Biochemist: The target is an mRNA interferase from Actinomycetota, with this sequence: MNFGDIVTVDFGQPIGSEAGFLRPAIVLTADAFLRFRPTTVFVVPLTSTARTFPSHVEIAADDTNGLQTPSCALVEQLRAVAVERCRAPSGNVGPAITHQVLDIISMITGMP

The starting minibinder is: SLSKEEMEKEIREPVAILHEFRDSARKKGSPILRQLYELLFEQFMQSLNPEEREIFERLMKER

This is the structural model for those sequences.
Amino acid sequence: MNFGDIVTVDFGQPIGSEAGFLRPAIVLTADAFLRFRPTTVFVVPLTSTARTFPSHVEIAADDTNGLQTPSCALVEQLRAVAVERCRAPSGNVGPAITHQVLDIISMITGMP
Amino acid sequence: SLSKEEMEKEIREPVAILHEFRDSARKKGSPILRQLYELLFEQFMQSLNPEEREIFERLMKER
């Protein structure tokens, strides 16, 4: 498991508009921490049906990322999950997508 | 398995990240960022074995 990997995550039963159930997600925990076998990782869930929204990042399906369909990263739904919820990586979104995701995270996590 | 020197080199990367996060949280004066730093620090500590933890604690104190 590496930074930017796509893993299938079992998010379980959602509440409200939370992303739920089994779906792909982007791993955002840095490789520096992943080397030390963390029990939780930060992930951003993907959806195939998102509407246009400023905190969403569109991702074309390709052989490098291993997505089956065009997807959208729900960056505002960044969360920590237990590593037991994650399946083996199926691909990586690459630096362009991870830079866009990180820019959005930086914008939405600023607090006065 | 890694030598002590190799293990220390590997631990310096997360130490550098945590130092920068701590410094940023202090500079902004954000209680939320400070709490997030403390959670990240604690969770990373819990992932380490005793030898790794000893190195990590020592390196964190260098700054």

Structural biologist: All structures and binding effects here are computed predictions, with no experimental measurement behind them.

Biochemist: What does L39Q do in the binder's second helix?

Structural biologist: Predicted binding is unchanged, so the starting design remains the incumbent. Neither leucine nor glutamine makes a lasting contact with the target.

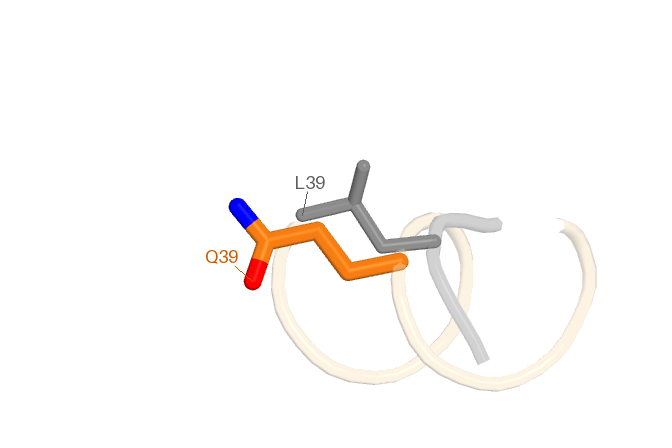
L39Q, with the old side chain gray and the new one orange; target residues, blue in other close-ups, are too distant to be drawn. In every panel, a dashed line is a polar contact in that particular model; some don't hold up in repeat predictions, and the text doesn't count them.

Biochemist: What about E10Q, K28S and Q43I together?

Structural biologist: This mutant is predicted to bind much more tightly and becomes the incumbent. Q43 only grazed target T40, whereas I43 rests against T40 and F42, plausibly a better match for that partly aromatic surface. S28 gains target P112, while position 10 still just brushes target R35 and F36. Binder S30 now hydrogen-bonds to the backbone of target T109, a residue that binder I32 and L33 also reach, although P14 loses target F36. No single substitution can take the credit.

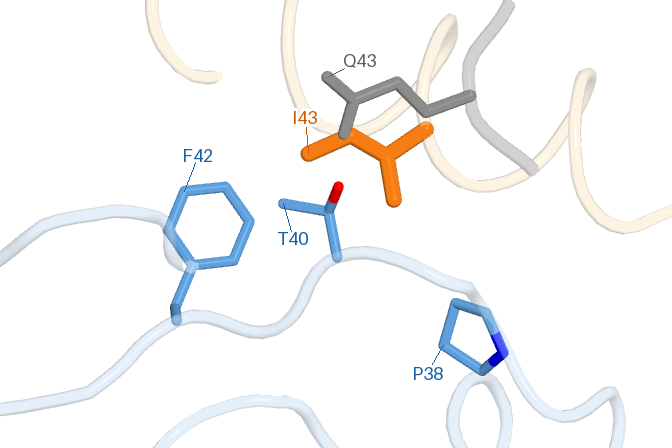
Q43I beside target P38, T40 and F42.

Biochemist: And adding S30L, L40W and I43L?

Structural biologist: Predicted binding is sharply reduced. The binder loop loses its hydrogen bond from S30 to target T109, and L43 keeps target T40 but loses F42. W40 meets target F33 and F42 as leucine did. Binder S28, I32 and L39 also lose contacts, suggesting a wider disturbance.

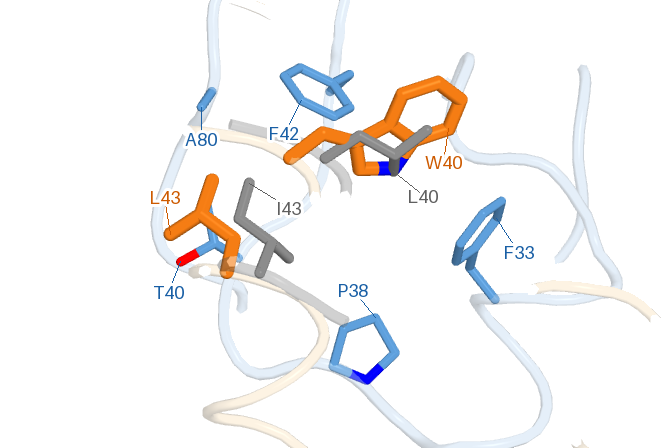
I43L and L40W with target F33, T40 and F42.

Biochemist: How does L40V fare alone?

Structural biologist: It is predicted to bind more weakly. Leucine spans target F33 and F42, but valine reaches only F42, probably because it is shorter. Binder I32 also loses target T109.

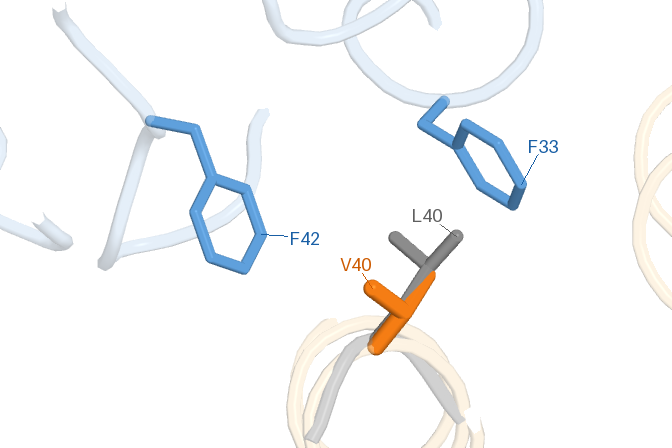
L40V with target F33 and F42.

Biochemist: What happens with L39Q on the present incumbent?

Structural biologist: Now it is predicted to be beneficial, and it is kept. Both side chains lie against target F42, and binder P14 gains target A32. Position 39 had no stable contact in the starting design, which may be why the substitution matters only now, though the contacts don't show why glutamine is preferred.

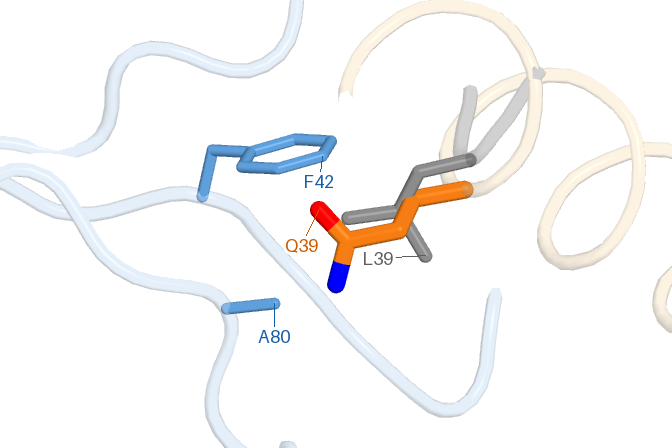
L39Q near target F42 and A80.

Biochemist: And E38L, next door?

Structural biologist: That is predicted to be neutral and isn't retained. Neither residue engages the target, so removing the charge seems to matter little.

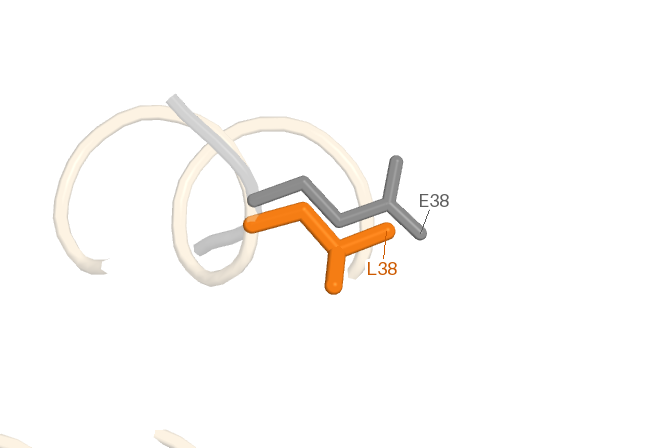
E38L, with no target residue near enough to draw.

Biochemist: What does I43N do?

Structural biologist: It is predicted to diminish binding greatly. Asparagine hydrogen-bonds to target T40, including its backbone, but gives up isoleucine's packing against T40 and F42. Polar groups must shed water to form such bonds, so the gain probably fails to repay the lost nonpolar contact.

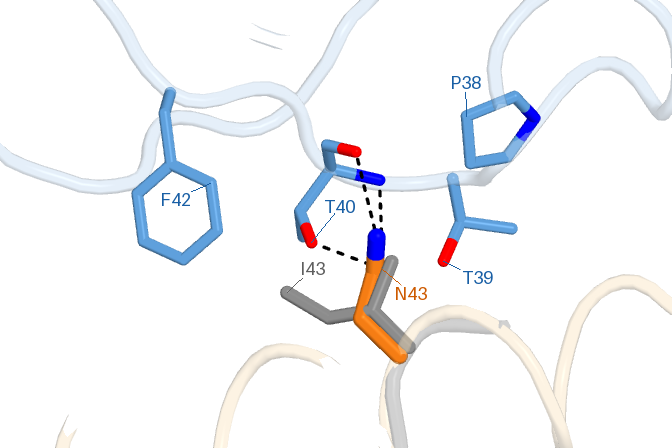
I43N with target P38, T39, T40 and F42.

Biochemist: How about Q10M with F41Y?

Structural biologist: Predicted binding is about the same, and the incumbent stays. Methionine settles against target R35 and F36, which glutamine only skimmed, while position 41 has no persistent partner either way. Extra contact need not bring an advantage.

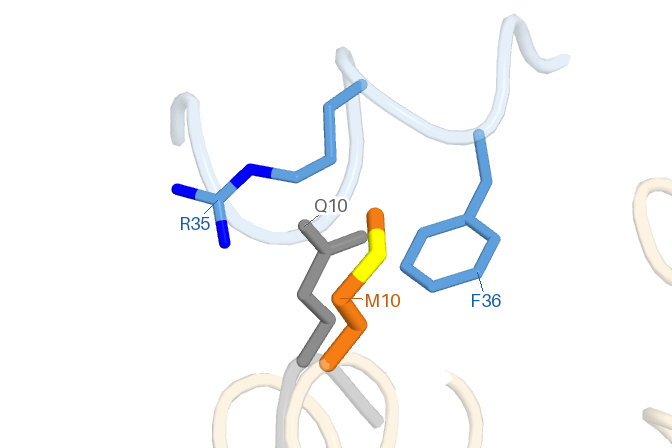
Q10M beside target R35 and F36.

Biochemist: And P14W with L36Y?

Structural biologist: The pair is predicted to be strongly deleterious, and the mutant cannot be placed reliably on the target. In the incumbent, P14 sits against target A32 and F33, and L36 lightly touches target F42 and T109. Larger rings might crowd those sites, but that is conjecture.

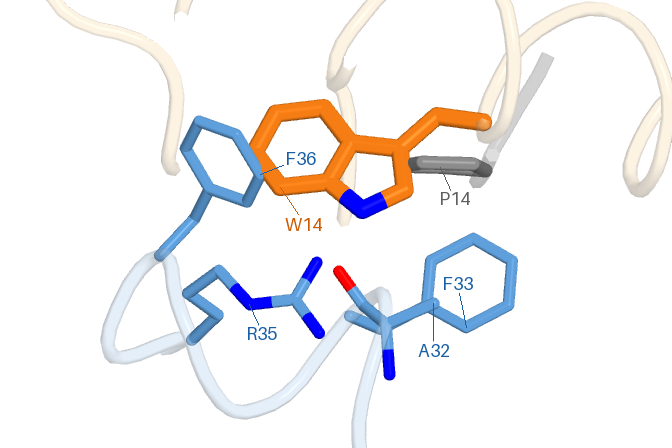
P14W laid onto the earlier design's pose, with target A32, F33, R35 and F36.

Biochemist: What comes of L18V and Q39M?

Structural biologist: This mutant is predicted to bind far more weakly. V18 still meets target F33, and M39 target F42. Binder S24 gains target M111, but L40 loses target F42. That loss may contribute, though I can't assign it to either substitution.

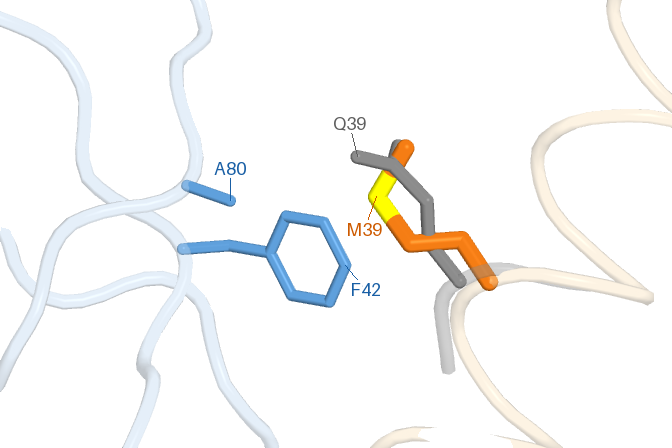
Q39M near target F42 and A80.

Biochemist: What about L36F and L40H, both in the second helix?

Structural biologist: Predicted binding is greatly reduced. The binder's new F36 makes fuller contact than leucine did, lying against target F42 and L78, and H40 retains target F33 and F42. The contacts alone don't explain the drop, although burying a polar histidine among those rings could be costly.

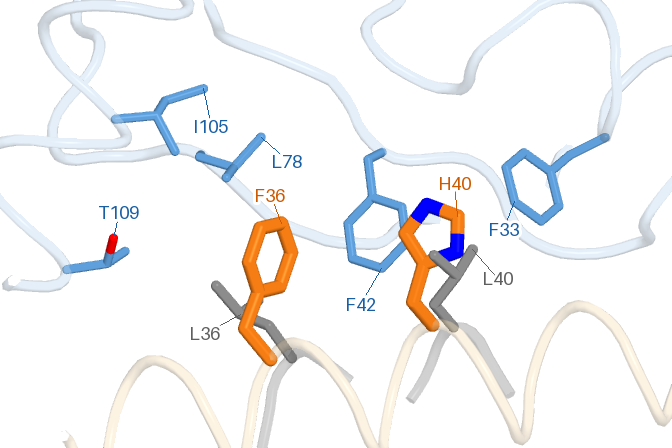
L40H and L36F with target F33, F42, L78, I105 and T109.

Biochemist: And I11L, E13L and L48H?

Structural biologist: They are predicted to diminish binding severely, and no trustworthy bound arrangement emerges. In the incumbent, I11 and L48 both touch target F36, while E13 touches target A32 and forms a salt bridge with R35. Leucine cannot supply that charge, and the other substitutions may disturb the packing around the ring.

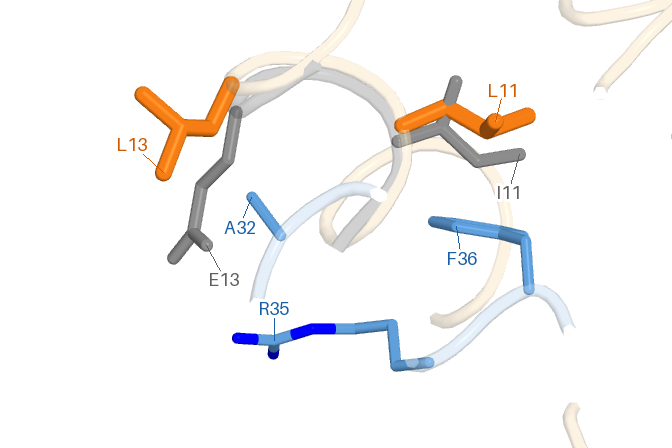
E13L and I11L with target A32, R35 and F36.

Biochemist: How does I11V with E13Y compare with the incumbent?

Structural biologist: It is predicted to bind much more weakly. V11 keeps target F36 and Y13 keeps target A32, but the salt bridge to R35 disappears. Losing the charge pair is a plausible cause, though the smaller valine may share the blame.

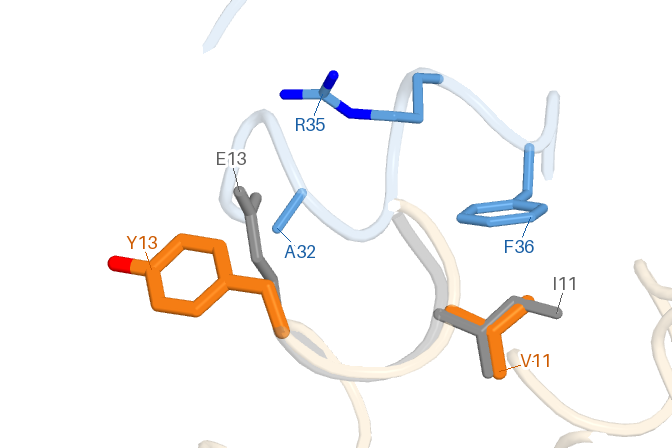
E13Y and I11V with target A32, R35 and F36.

Biochemist: What does I17F do in the first helix?

Structural biologist: It is predicted to be highly deleterious. Both residues contact target F33, so no lost partner accounts for it. Perhaps a rigid ring fits poorly in a space that suits branched isoleucine.

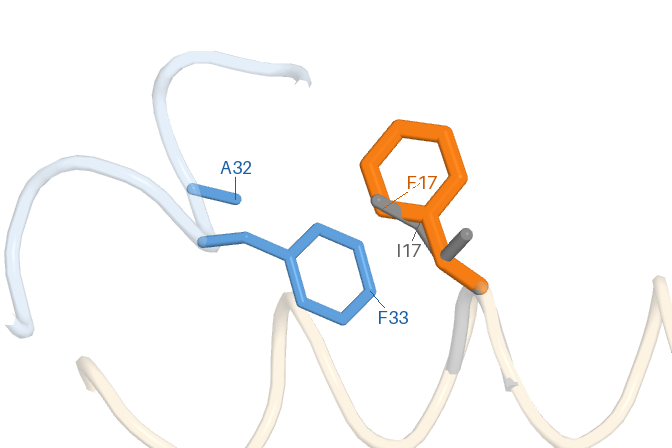
I17F beside target A32 and F33.

Biochemist: And I11V with Q39W?

Structural biologist: Predicted binding is much reduced. V11 retains target F36, and W39 reaches target A80 as well as F42. Binder P14 gains target F36, and E52 gains a salt bridge to target R37. However, S30 loses its hydrogen bond, L40 loses target F33, and I43 loses target F42. The binder may be shifting away from more valuable contacts.

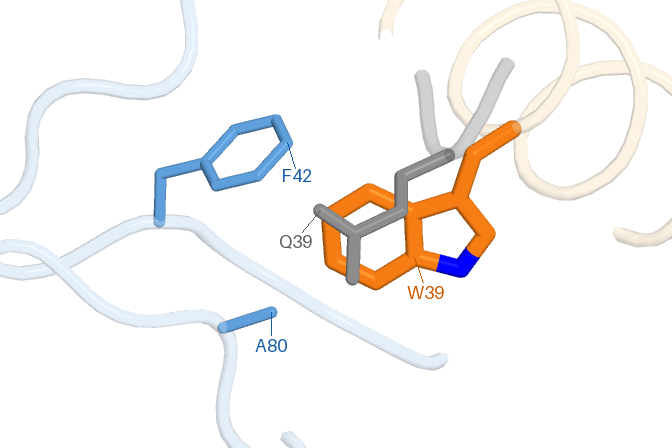
Q39W near target F42 and A80.

Biochemist: What about I11L, L18M and S30R?

Structural biologist: The mutant is predicted to bind far more weakly, and its placement is too uncertain to describe new contacts. The substitutions alter the partners of target F36, F33 and the T109 backbone, respectively, so any could be responsible.

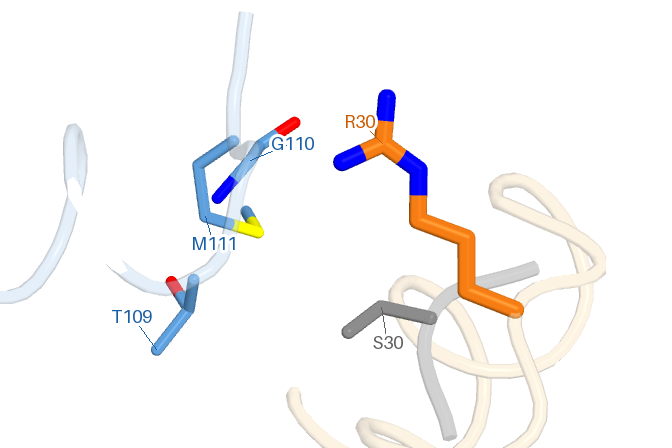
S30R with target T109, G110 and M111.

Biochemist: How does L40S fare?

Structural biologist: It is predicted to diminish binding. Small, polar serine loses target F33 and scarcely reaches F42. As with valine, this suggests that the position needs enough nonpolar length to span both rings.

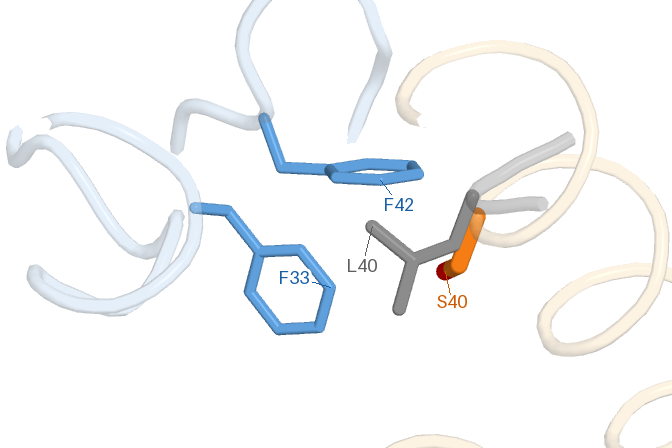
L40S with target F33 and F42.

Biochemist: And P14M with S24Y?

Structural biologist: Together they are predicted to be strongly deleterious, leaving no dependable model of the complex. In the incumbent, P14 lies against target A32 and F33, while S24 grazes target M111 and P112. Both replacements are bulkier, so crowding is possible at either site.

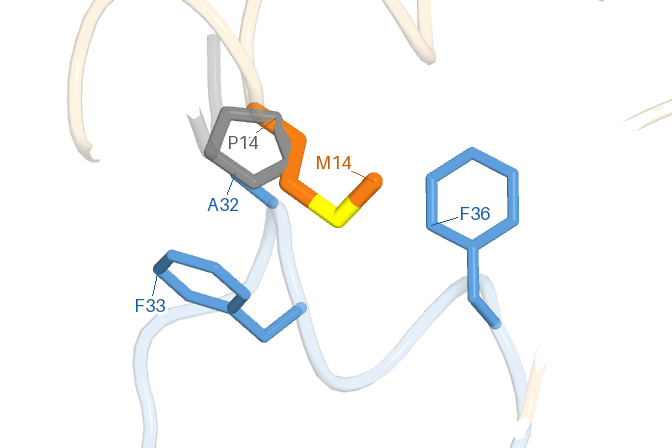
P14M with target A32, F33 and F36.

Biochemist: What do M7L and P14A do?

Structural biologist: They are predicted to boost binding, and both are kept. L7 contacts target F36, where methionine had no consistent partner, and A14 preserves proline's contacts with target A32 and F33. Binder Q10 also closes on target F36, and K27 on target P112. Alanine stays small and generally suits a helix better than proline, but its effect cannot be separated from leucine's.

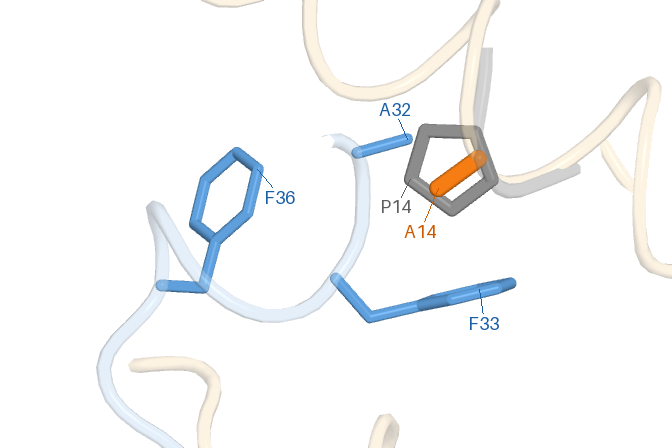
P14A with target A32, F33 and F36.

Biochemist: Which design is best overall?

Structural biologist: That last mutant, which carries M7L, E10Q, P14A, K28S, L39Q and Q43I. It has a confidently modelled interface and is predicted to bind much more tightly than the starting design. Its sequence is: SLSKEELEKQIREAVAILHEFRDSARKSGSPILRQLYEQLFEIFMQSLNPEEREIFERLMKER

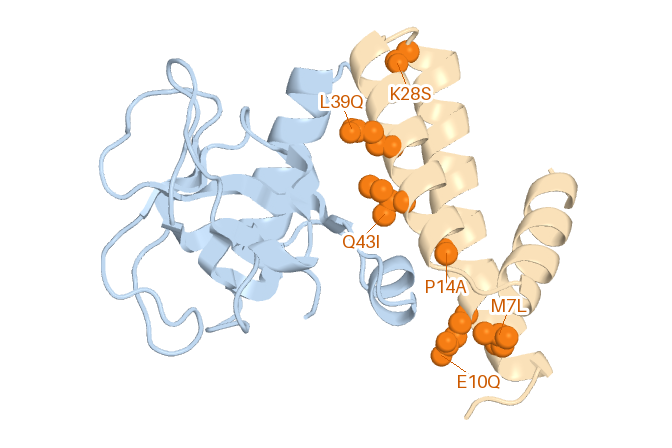
The final complex, with the target pale blue, the binder pale orange and side chains that differ from the start as orange spheres.

Biochemist: So what does this target want from a binder?

Structural biologist: The predictions favor closely fitted nonpolar side chains around the target's F33, F36 and F42. Binder L7, I11 and L48 surround target F36, binder I17 and L18 cover target F33, and binder F44 touches both. Single substitutions give the clearest support to isoleucine at binder position 17, leucine at 40 spanning target F33 and F42, and isoleucine at 43 against target T40 and F42. Glutamine is preferred to leucine at 39 once that position meets the target.

Less directly, the combined mutants favor a small residue at binder position 14, glutamate at 13 to pair with target R35, and serine at 30 to hydrogen-bond to the backbone of target T109. The predictions argue against shortening binder residue 40, trading the packing at 43 for hydrogen bonds, or putting a ring at 17. Added bulk at 14, 30, 36 or 39 is also suspect, though it always comes alongside other substitutions.